# Fitting a nanobody to a bacterial ABM domain-containing protein

The surface this nanobody covers on its target, a bacterial ABM domain-containing protein, is part helix, part strand and part loop. The helices mix charged and hydrophobic side chains, while a loop with consecutive prolines leads into a valine-rich strand.

Target sequence: MTIHLRLRVAAARRDEFLAFLRDAVPFYERPGGIRVRLLRDERDPETYIEVIEYASRDAYERDQQRVEHDLEMRARLQRWRALLEGPPVVEVYAEDERSVQPVVEGKS

Starting nanobody: QVQLVESGGGLVQPGRSLRLSCAASGYGLTIILWAWYRQAPGKQRELVASILYSFIPFYADSVKGRFTISRDNGKNTVYLQMNSLKPEDTAVYYCNVDSRPYWGQGTQVTVSS

Predicted complex (target, then binder):
Amino acid sequence: MTIHLRLRVAAARRDEFLAFLRDAVPFYERPGGIRVRLLRDERDPETYIEVIEYASRDAYERDQQRVEHDLEMRARLQRWRALLEGPPVVEVYAEDERSVQPVVEGKS
Amino acid sequence: QVQLVESGGGLVQPGRSLRLSCAASGYGLTIILWAWYRQAPGKQRELVASILYSFIPFYADSVKGRFTISRDNGKNTVYLQMNSLKPEDTAVYYCNVDSRPYWGQGTQVTVSS
Repeated sequence: MTIHLRLRVAAARRDEFLAFLRDAVPFYERPGGIRVRLLRDERDPETYIEVIEYASRDAYERDQQRVEHDLEMRARLQRWRALLEGPPVVEVYAEDERSVQPVVEGKS
Repeated sequence: QVQLVESGGGLVQPGRSLRLSCAASGYGLTIILWAWYRQAPGKQRELVASILYSFIPFYADSVKGRFTISRDNGKNTVYLQMNSLKPEDTAVYYCNVDSRPYWGQGTQVTVSS
């Protein structure tokens, strides 16, 4: 399961946001089965996508317990919110193995 | 198939309160973002409030301080507490999950003297 959080961060807060994530991402990834990346929109430097990949739905559900109840996670999430210029836009994906398979049988 | 059922709307006088609920059924996936939108006749649907799986909420300026969004992950349910209602809040209210183009029938909120 892959989550895209499209975010806006003011230019003046960019260095603080990046420093926050550099510290926070290892904490997010610690349980395993979680990978976090940050993409920046090359045409709008205030727009980012935080990409969160869970290896399985079980990995997501285990992390949800931490997201809801772990005080350190809660504190980091509140700091994360304070750096944003408004609500994120969310998209949720799963890999569709059938759609990425070659449609041409007998590959040349 | 995902079904979204909004409830709790009604006709109320200005200054009163309403609490909206929305339940998702048939959703085999975890909901990352709940949102409430509203649409008045002849207007575009607008975002009112949203709340992430982390319980971090976001509000439109027009409702900040008056409306409160909350979620119950165990019940797959989102709520909107609407206080100090104004005639401008009159609209059909829709919930939404994960920014998907899936909509229920909505629930009518009418604020009128």

All structures and changes in binding described here come from computation, not measurement. Residues are numbered sequentially along each chain, without an antibody numbering scheme, and each step mutates the best design so far.

## CDR2 and its neighbours across helix, loop and strand

Step 1 makes Tyr53→His and Ser99→Asn. Tyr53 lies against the target's Tyr60 and Val67, with a backbone hydrogen bond to Gln64, while Ser99 in CDR3 bonds to the backbone of target Val90. The pair is predicted to be advantageous and is carried forward. His53 contacts target Gln64 and Val67 and hydrogen-bonds to Glu68. Asn99 keeps the Val90 bond and reaches target Val89, and the binder's Thr30 gains bonds to target Tyr60 and Glu61. Better polar pairing may explain the gain, though neither mutation is tested alone.

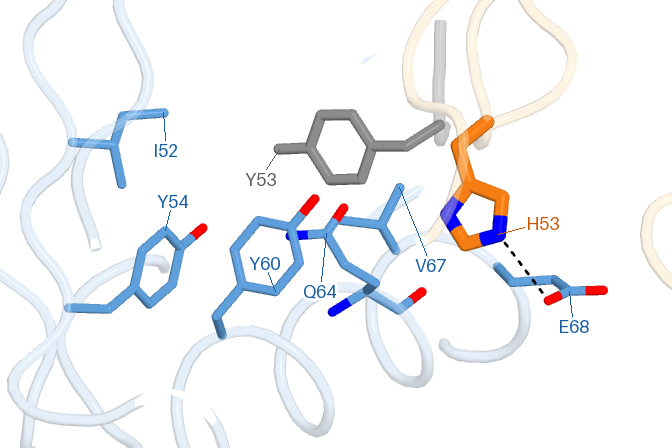
Tyr53→His near target Tyr60, Gln64, Val67 and Glu68, with the old side chain gray, the new one orange and target residues blue. Only one of the repeated predictions is pictured each time, with dashes for its possible hydrogen bonds; only those that persist from model to model count as bonds in the text.

Step 2 tries Phe58→His, where the phenyl ring covers the target's Arg81, Leu84, Gly86, Pro87 and Pro88. It is predicted to be tolerated, without gain, so Phe58 stays. Histidine bonds to Arg81 but touches only Pro87 in the loop, suggesting that a new hydrogen bond roughly offsets lost packing.

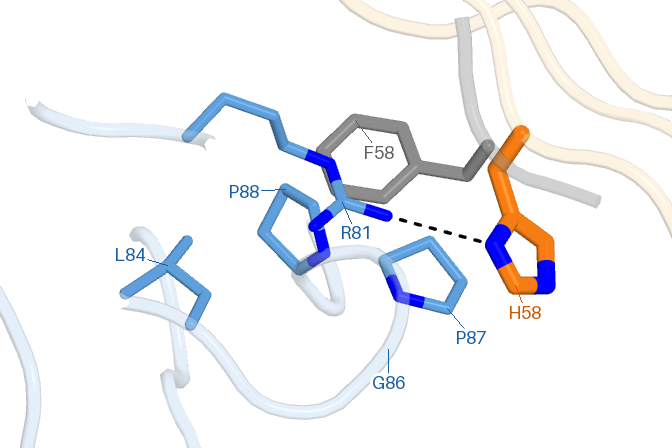
Phe58→His beside target Arg81, Leu84, Gly86, Pro87 and Pro88.

Step 3 combines Leu33→Lys, Pro57→Thr and Phe58→Trp. Leu33 touches target Val90, the Pro57 backbone bonds to target Arg81, and Phe58 rests on the loop. This set is predicted to be advantageous and becomes the best design so far. Trp58 retains most of the packing and bonds to the backbone of target Gly86. Lys33 adds a bond to the backbone of target Pro88, and Thr57 preserves the Arg81 bond. An indole offers both a broad face and a hydrogen-bond donor, which plausibly suits this loop, but its share of the gain is unknown.

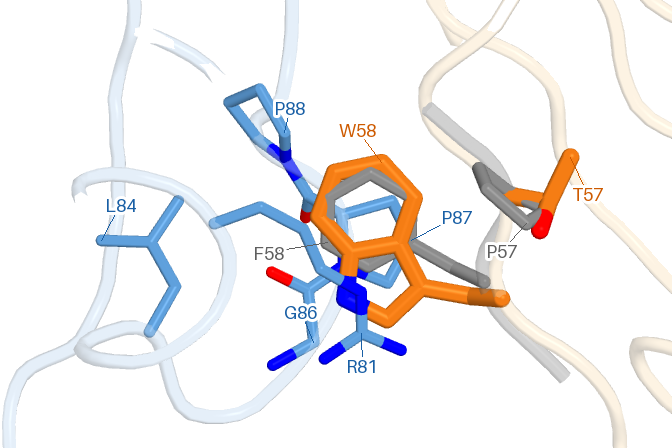
Phe58→Trp and Pro57→Thr with target Arg81, Gly86, Pro87 and Pro88.

Step 4 brings Ser50→Tyr, Leu52→Phe and His53→Tyr. Ser50 grazes target Pro87, Leu52 sits against target Trp80 and Pro88, and His53 now touches target Val67. The combination is predicted to be strongly damaging and is dropped. Yet the new rings all find partners on the target: Tyr50 bonds to Arg81, Phe52 meets Leu5, Trp80 and Val90, and Tyr53 bonds to Gln64. The contacts do not explain so large a loss, although crowding is possible.

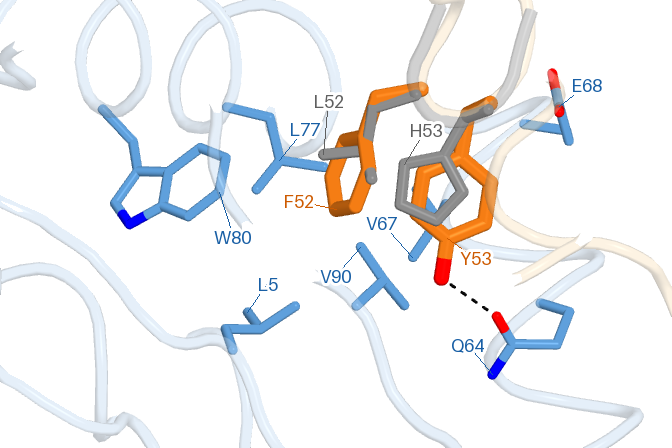
His53→Tyr and Leu52→Phe among target Leu5, Gln64, Val67, Trp80 and Val90.

## CDR1 and CDR2 along the helices

In step 5 the mutations are Thr30→Leu and Leu52→Lys. Thr30 bonds to the target's Tyr60 and Glu61 and touches Gln64, while Leu52 meets target Trp80 and Pro88. The change is predicted to be severely damaging, and the nanobody can no longer be placed reliably. A charge in a hydrophobic spot is a plausible cause, though the loss of threonine may contribute.

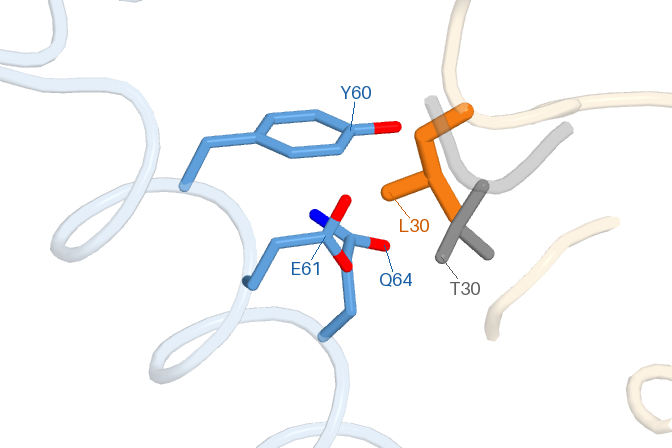
Thr30→Leu, overlaid on the earlier pose, near target Tyr60, Glu61 and Gln64.

Step 6 makes Leu52→Phe, Ser54→Pro and Phe55→Leu. Leu52 has the same partners, Ser54 bonds to target Glu68 through both backbone and side chain, and Phe55 lies among target Val67, Arg74, Leu77 and Gln78. Together they are predicted to be highly damaging, leaving no dependable model of the complex. Proline lacks both the amide hydrogen and the hydroxyl that serine can offer Glu68, which may matter, as may the extra bulk at position 52.

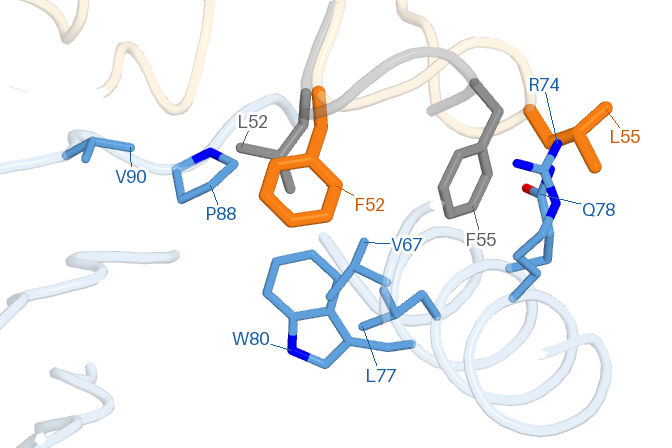
Phe55→Leu and Leu52→Phe, overlaid on the earlier pose, with target Val67, Arg74, Leu77, Trp80 and Pro88.

Step 7 pairs Thr30→Asn with Ile56→Asp. Thr30 contacts target Tyr60, Glu61 and Gln64, and Ile56 leans on target Leu77 and Arg81. The pair is predicted to be very damaging, and the binding geometry becomes uncertain. Even with an arginine nearby, aspartate probably cannot replace a hydrophobic contact.

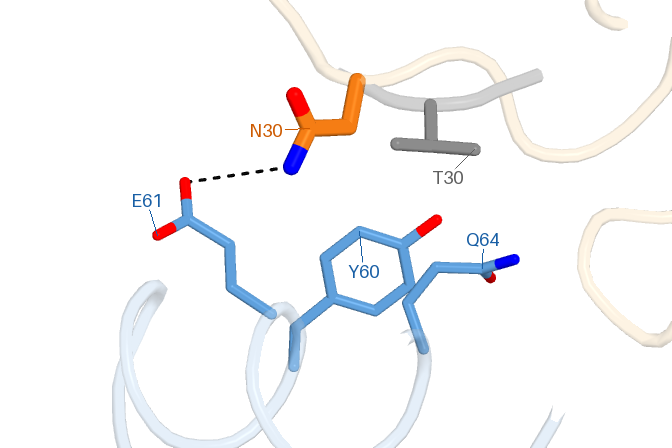
Thr30→Asn beside target Tyr60, Glu61 and Gln64.

Step 8 tests Ile56→Glu and Thr57→His, replacing the side chain on target Leu77 and Arg81 and its neighbour, whose backbone bonds to Arg81. This too is predicted to be severely damaging, with no trustworthy placement. Position 56 seems ill suited to an acid of either length, although each comes with another mutation.

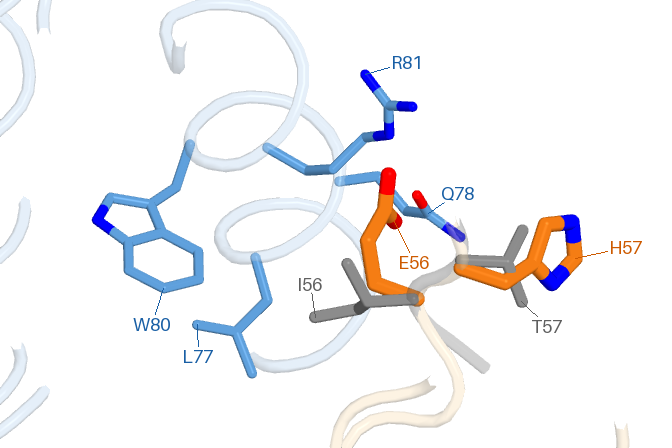
Ile56→Glu and Thr57→His, overlaid on the earlier pose, near target Leu77, Gln78, Trp80 and Arg81.

Step 9 introduces Leu29→Asn, Thr30→Phe and Arg100→Leu. Leu29 touches target Met1, Arg57 and Tyr60, Thr30 bonds to target Tyr60 and Glu61, and Arg100 has no lasting partner. The set is predicted to be tolerated, changing little, and is not kept. Asn29 and Leu100 make no stable contact, while Phe30 rests on Tyr60. The lost CDR1 contacts appear dispensable, or else the new ring compensates.

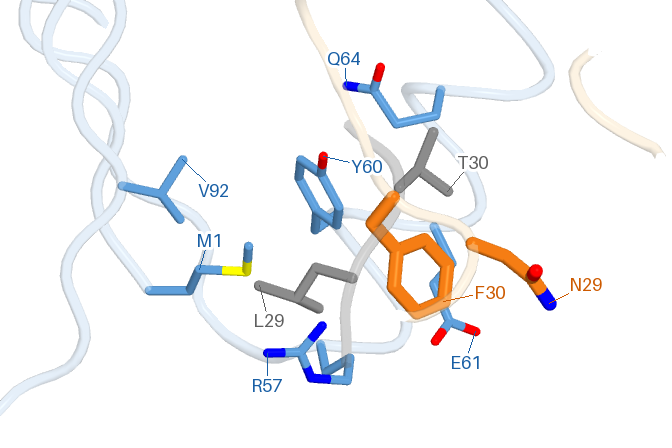
Thr30→Phe and Leu29→Asn with target Met1, Arg57, Tyr60 and Glu61.

## The CDR2 tip and the helix around target Leu77

Step 10 is a single mutation, Phe55→Gln, of the ring lying on target Val67, Arg74, Leu77 and Gln78. It is predicted to be strongly damaging. Gln55 finds no steady partner and the nanobody shifts, so that His53 leaves target Val67 and Ser54 loses its bonds to target Glu68. A hydrophobic residue here probably helps seat the surrounding loop.

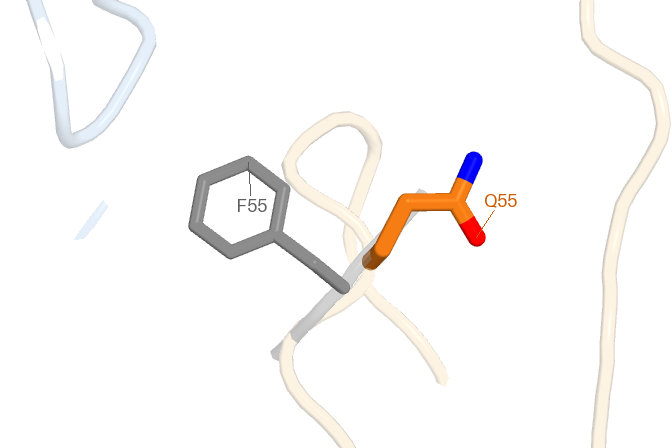
Phe55→Gln, with the old binder overlaid on the new pose and no target residue close enough to draw.

Step 11 combines Phe55→Tyr, Trp58→Ala and Asn99→Ile. Phe55 occupies that same patch, Trp58 covers the target's Arg81 and proline loop, and Asn99 touches target Val89. The result is predicted to be highly damaging, and no clear binding mode emerges. Removing the indole is an obvious suspect, but the other mutations cannot be cleared.

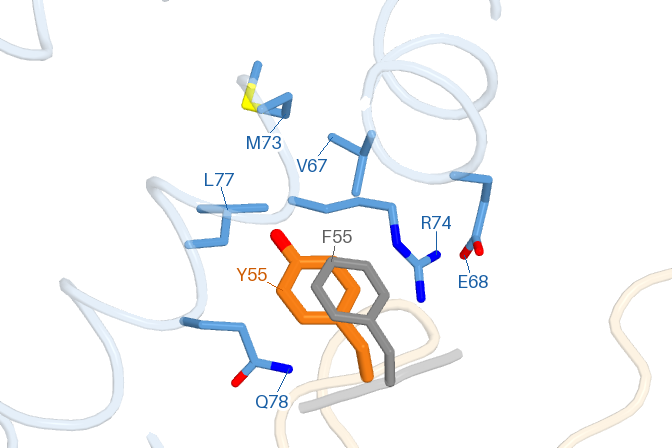
Phe55→Tyr, overlaid on the earlier pose, among target Val67, Arg74, Leu77 and Gln78.

Step 12 makes only Ile56→Leu, at the contact with target Leu77 and Arg81. It is predicted to be advantageous and joins the best design so far. Leucine keeps both partners and adds target Gln78 and Trp80. Since the two side chains are isomers, the gain probably reflects shape: branching farther from the backbone seems to fit this helix better.

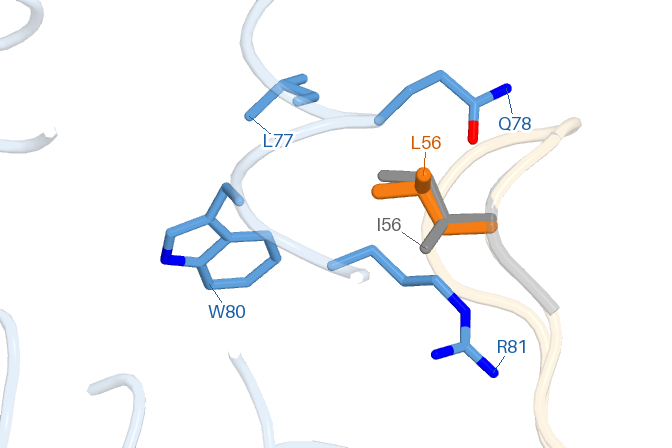
Ile56→Leu against target Leu77, Gln78, Trp80 and Arg81.

Step 13 applies Phe55→Arg and Leu56→Ser to the residues that together cover target Val67 and the helix face from Arg74 to Arg81. These mutations are predicted to be severely damaging, and the complex cannot be modelled with confidence. Both remove hydrophobic surface, and the new arginine may also be repelled by target Arg74.

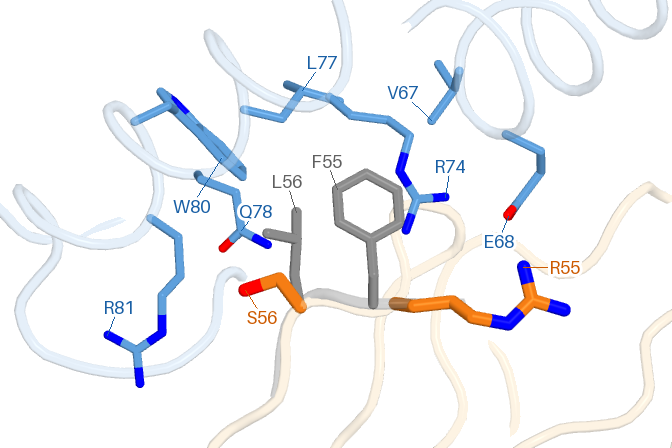
Phe55→Arg and Leu56→Ser, overlaid on the earlier pose, near target Val67, Arg74, Leu77, Trp80 and Arg81.

Step 14 tries Gly28→Glu, Phe55→Met and Leu56→Trp. The Gly28 backbone bonds to target Arg57, and the other two cover the helical patch just described. The trio is predicted to be very damaging. Glu28 forms a salt bridge with Arg57, but Met55 retains only target Arg74, and Trp56 only target Leu77 and Arg81. Hydrophobicity alone seems insufficient at the tip, where tryptophan may be too large.

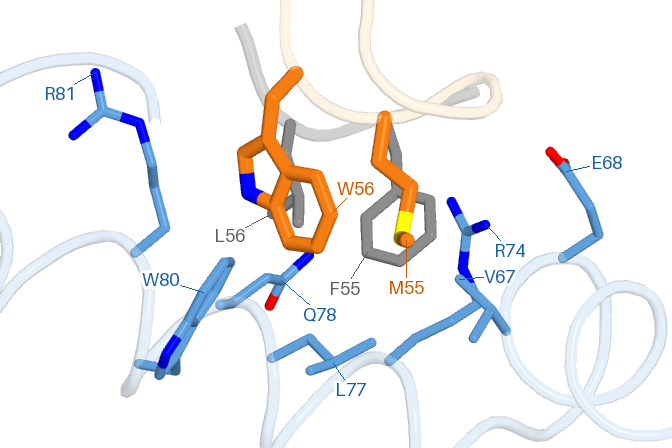
Leu56→Trp and Phe55→Met with target Arg74, Leu77, Gln78, Trp80 and Arg81.

## The strand at target Val90 and the helical face

Step 15 is Lys33→Gly, removing a side chain that bonds to the backbone of target Pro88 and touches Val90. It is predicted to be tolerated, with no net change, and Lys33 stays. Glycine makes no lasting contact, while the binder's Thr30 gains contacts with target Arg57, Tyr60 and Val92. The lysine appears inessential, perhaps because CDR1 can resettle.

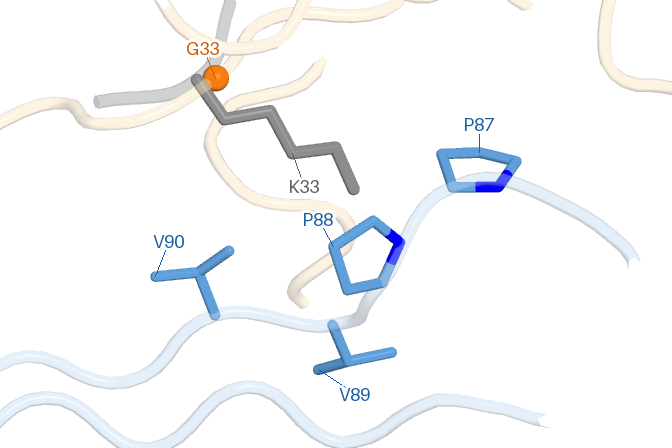
Lys33→Gly beside target Pro87, Pro88, Val89 and Val90.

Step 16 makes Gly28→Ser, Phe55→Leu and Asp98→Asn. Gly28 bonds to target Arg57, Phe55 lies on its helical patch, and Asp98 touches target Val90. The set is predicted to be tolerated but brings no benefit, so it is not adopted. Ser28 loses the bond, Asn98 stays on Val90, and Leu55 only brushes target Arg74. The contacts do not explain why so much packing can be spared, though leucine may preserve a nonpolar tip as glutamine cannot.

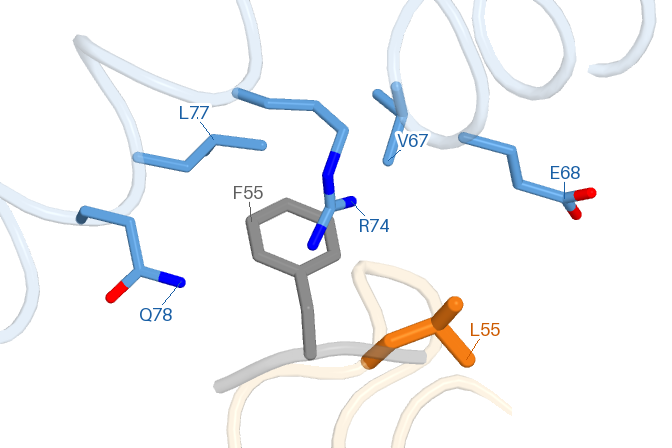
Phe55→Leu near target Val67, Glu68, Arg74, Leu77 and Gln78.

## The whole interface

The best design overall comes from step 12 and carries Leu33→Lys, Tyr53→His, Ile56→Leu, Pro57→Thr, Phe58→Trp and Ser99→Asn. It is predicted to bind far better than the starting nanobody, with a confidently modelled interface.

Final sequence: QVQLVESGGGLVQPGRSLRLSCAASGYGLTIIKWAWYRQAPGKQRELVASILHSFLTWYADSVKGRFTISRDNGKNTVYLQMNSLKPEDTAVYYCNVDNRPYWGQGTQVTVSS

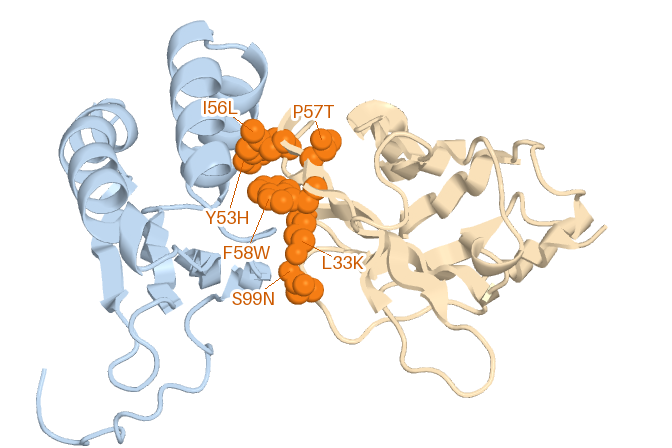
The final complex, with the target pale blue, the binder pale orange and side chains that differ from the start as orange spheres.

The predictions favor a binder whose CDR2 carries the interface. The clearest preferences are leucine at position 56, against target Leu77, Gln78, Trp80 and Arg81, and a nonpolar residue at 55, phenylalanine or possibly leucine. With less certainty, because they come from combined mutations, the predictions favor Leu52 on target Trp80, Trp58 over the proline loop, His53 and Ser54 by target Val67 and Glu68, and Asn99 bonding to the strand backbone. CDR1 is more forgiving, accepting some substitutions at positions 28, 29, 30 and 33.

The predictions disfavor glutamine at 55, and also combinations that put charged or small polar residues at 55 or 56, lysine or phenylalanine at 52, proline at 54, tryptophan at 56 or alanine at 58. Although this surface displays several arginines, what it appears to want most is well-fitted hydrophobic packing with hydrogen bonds around it.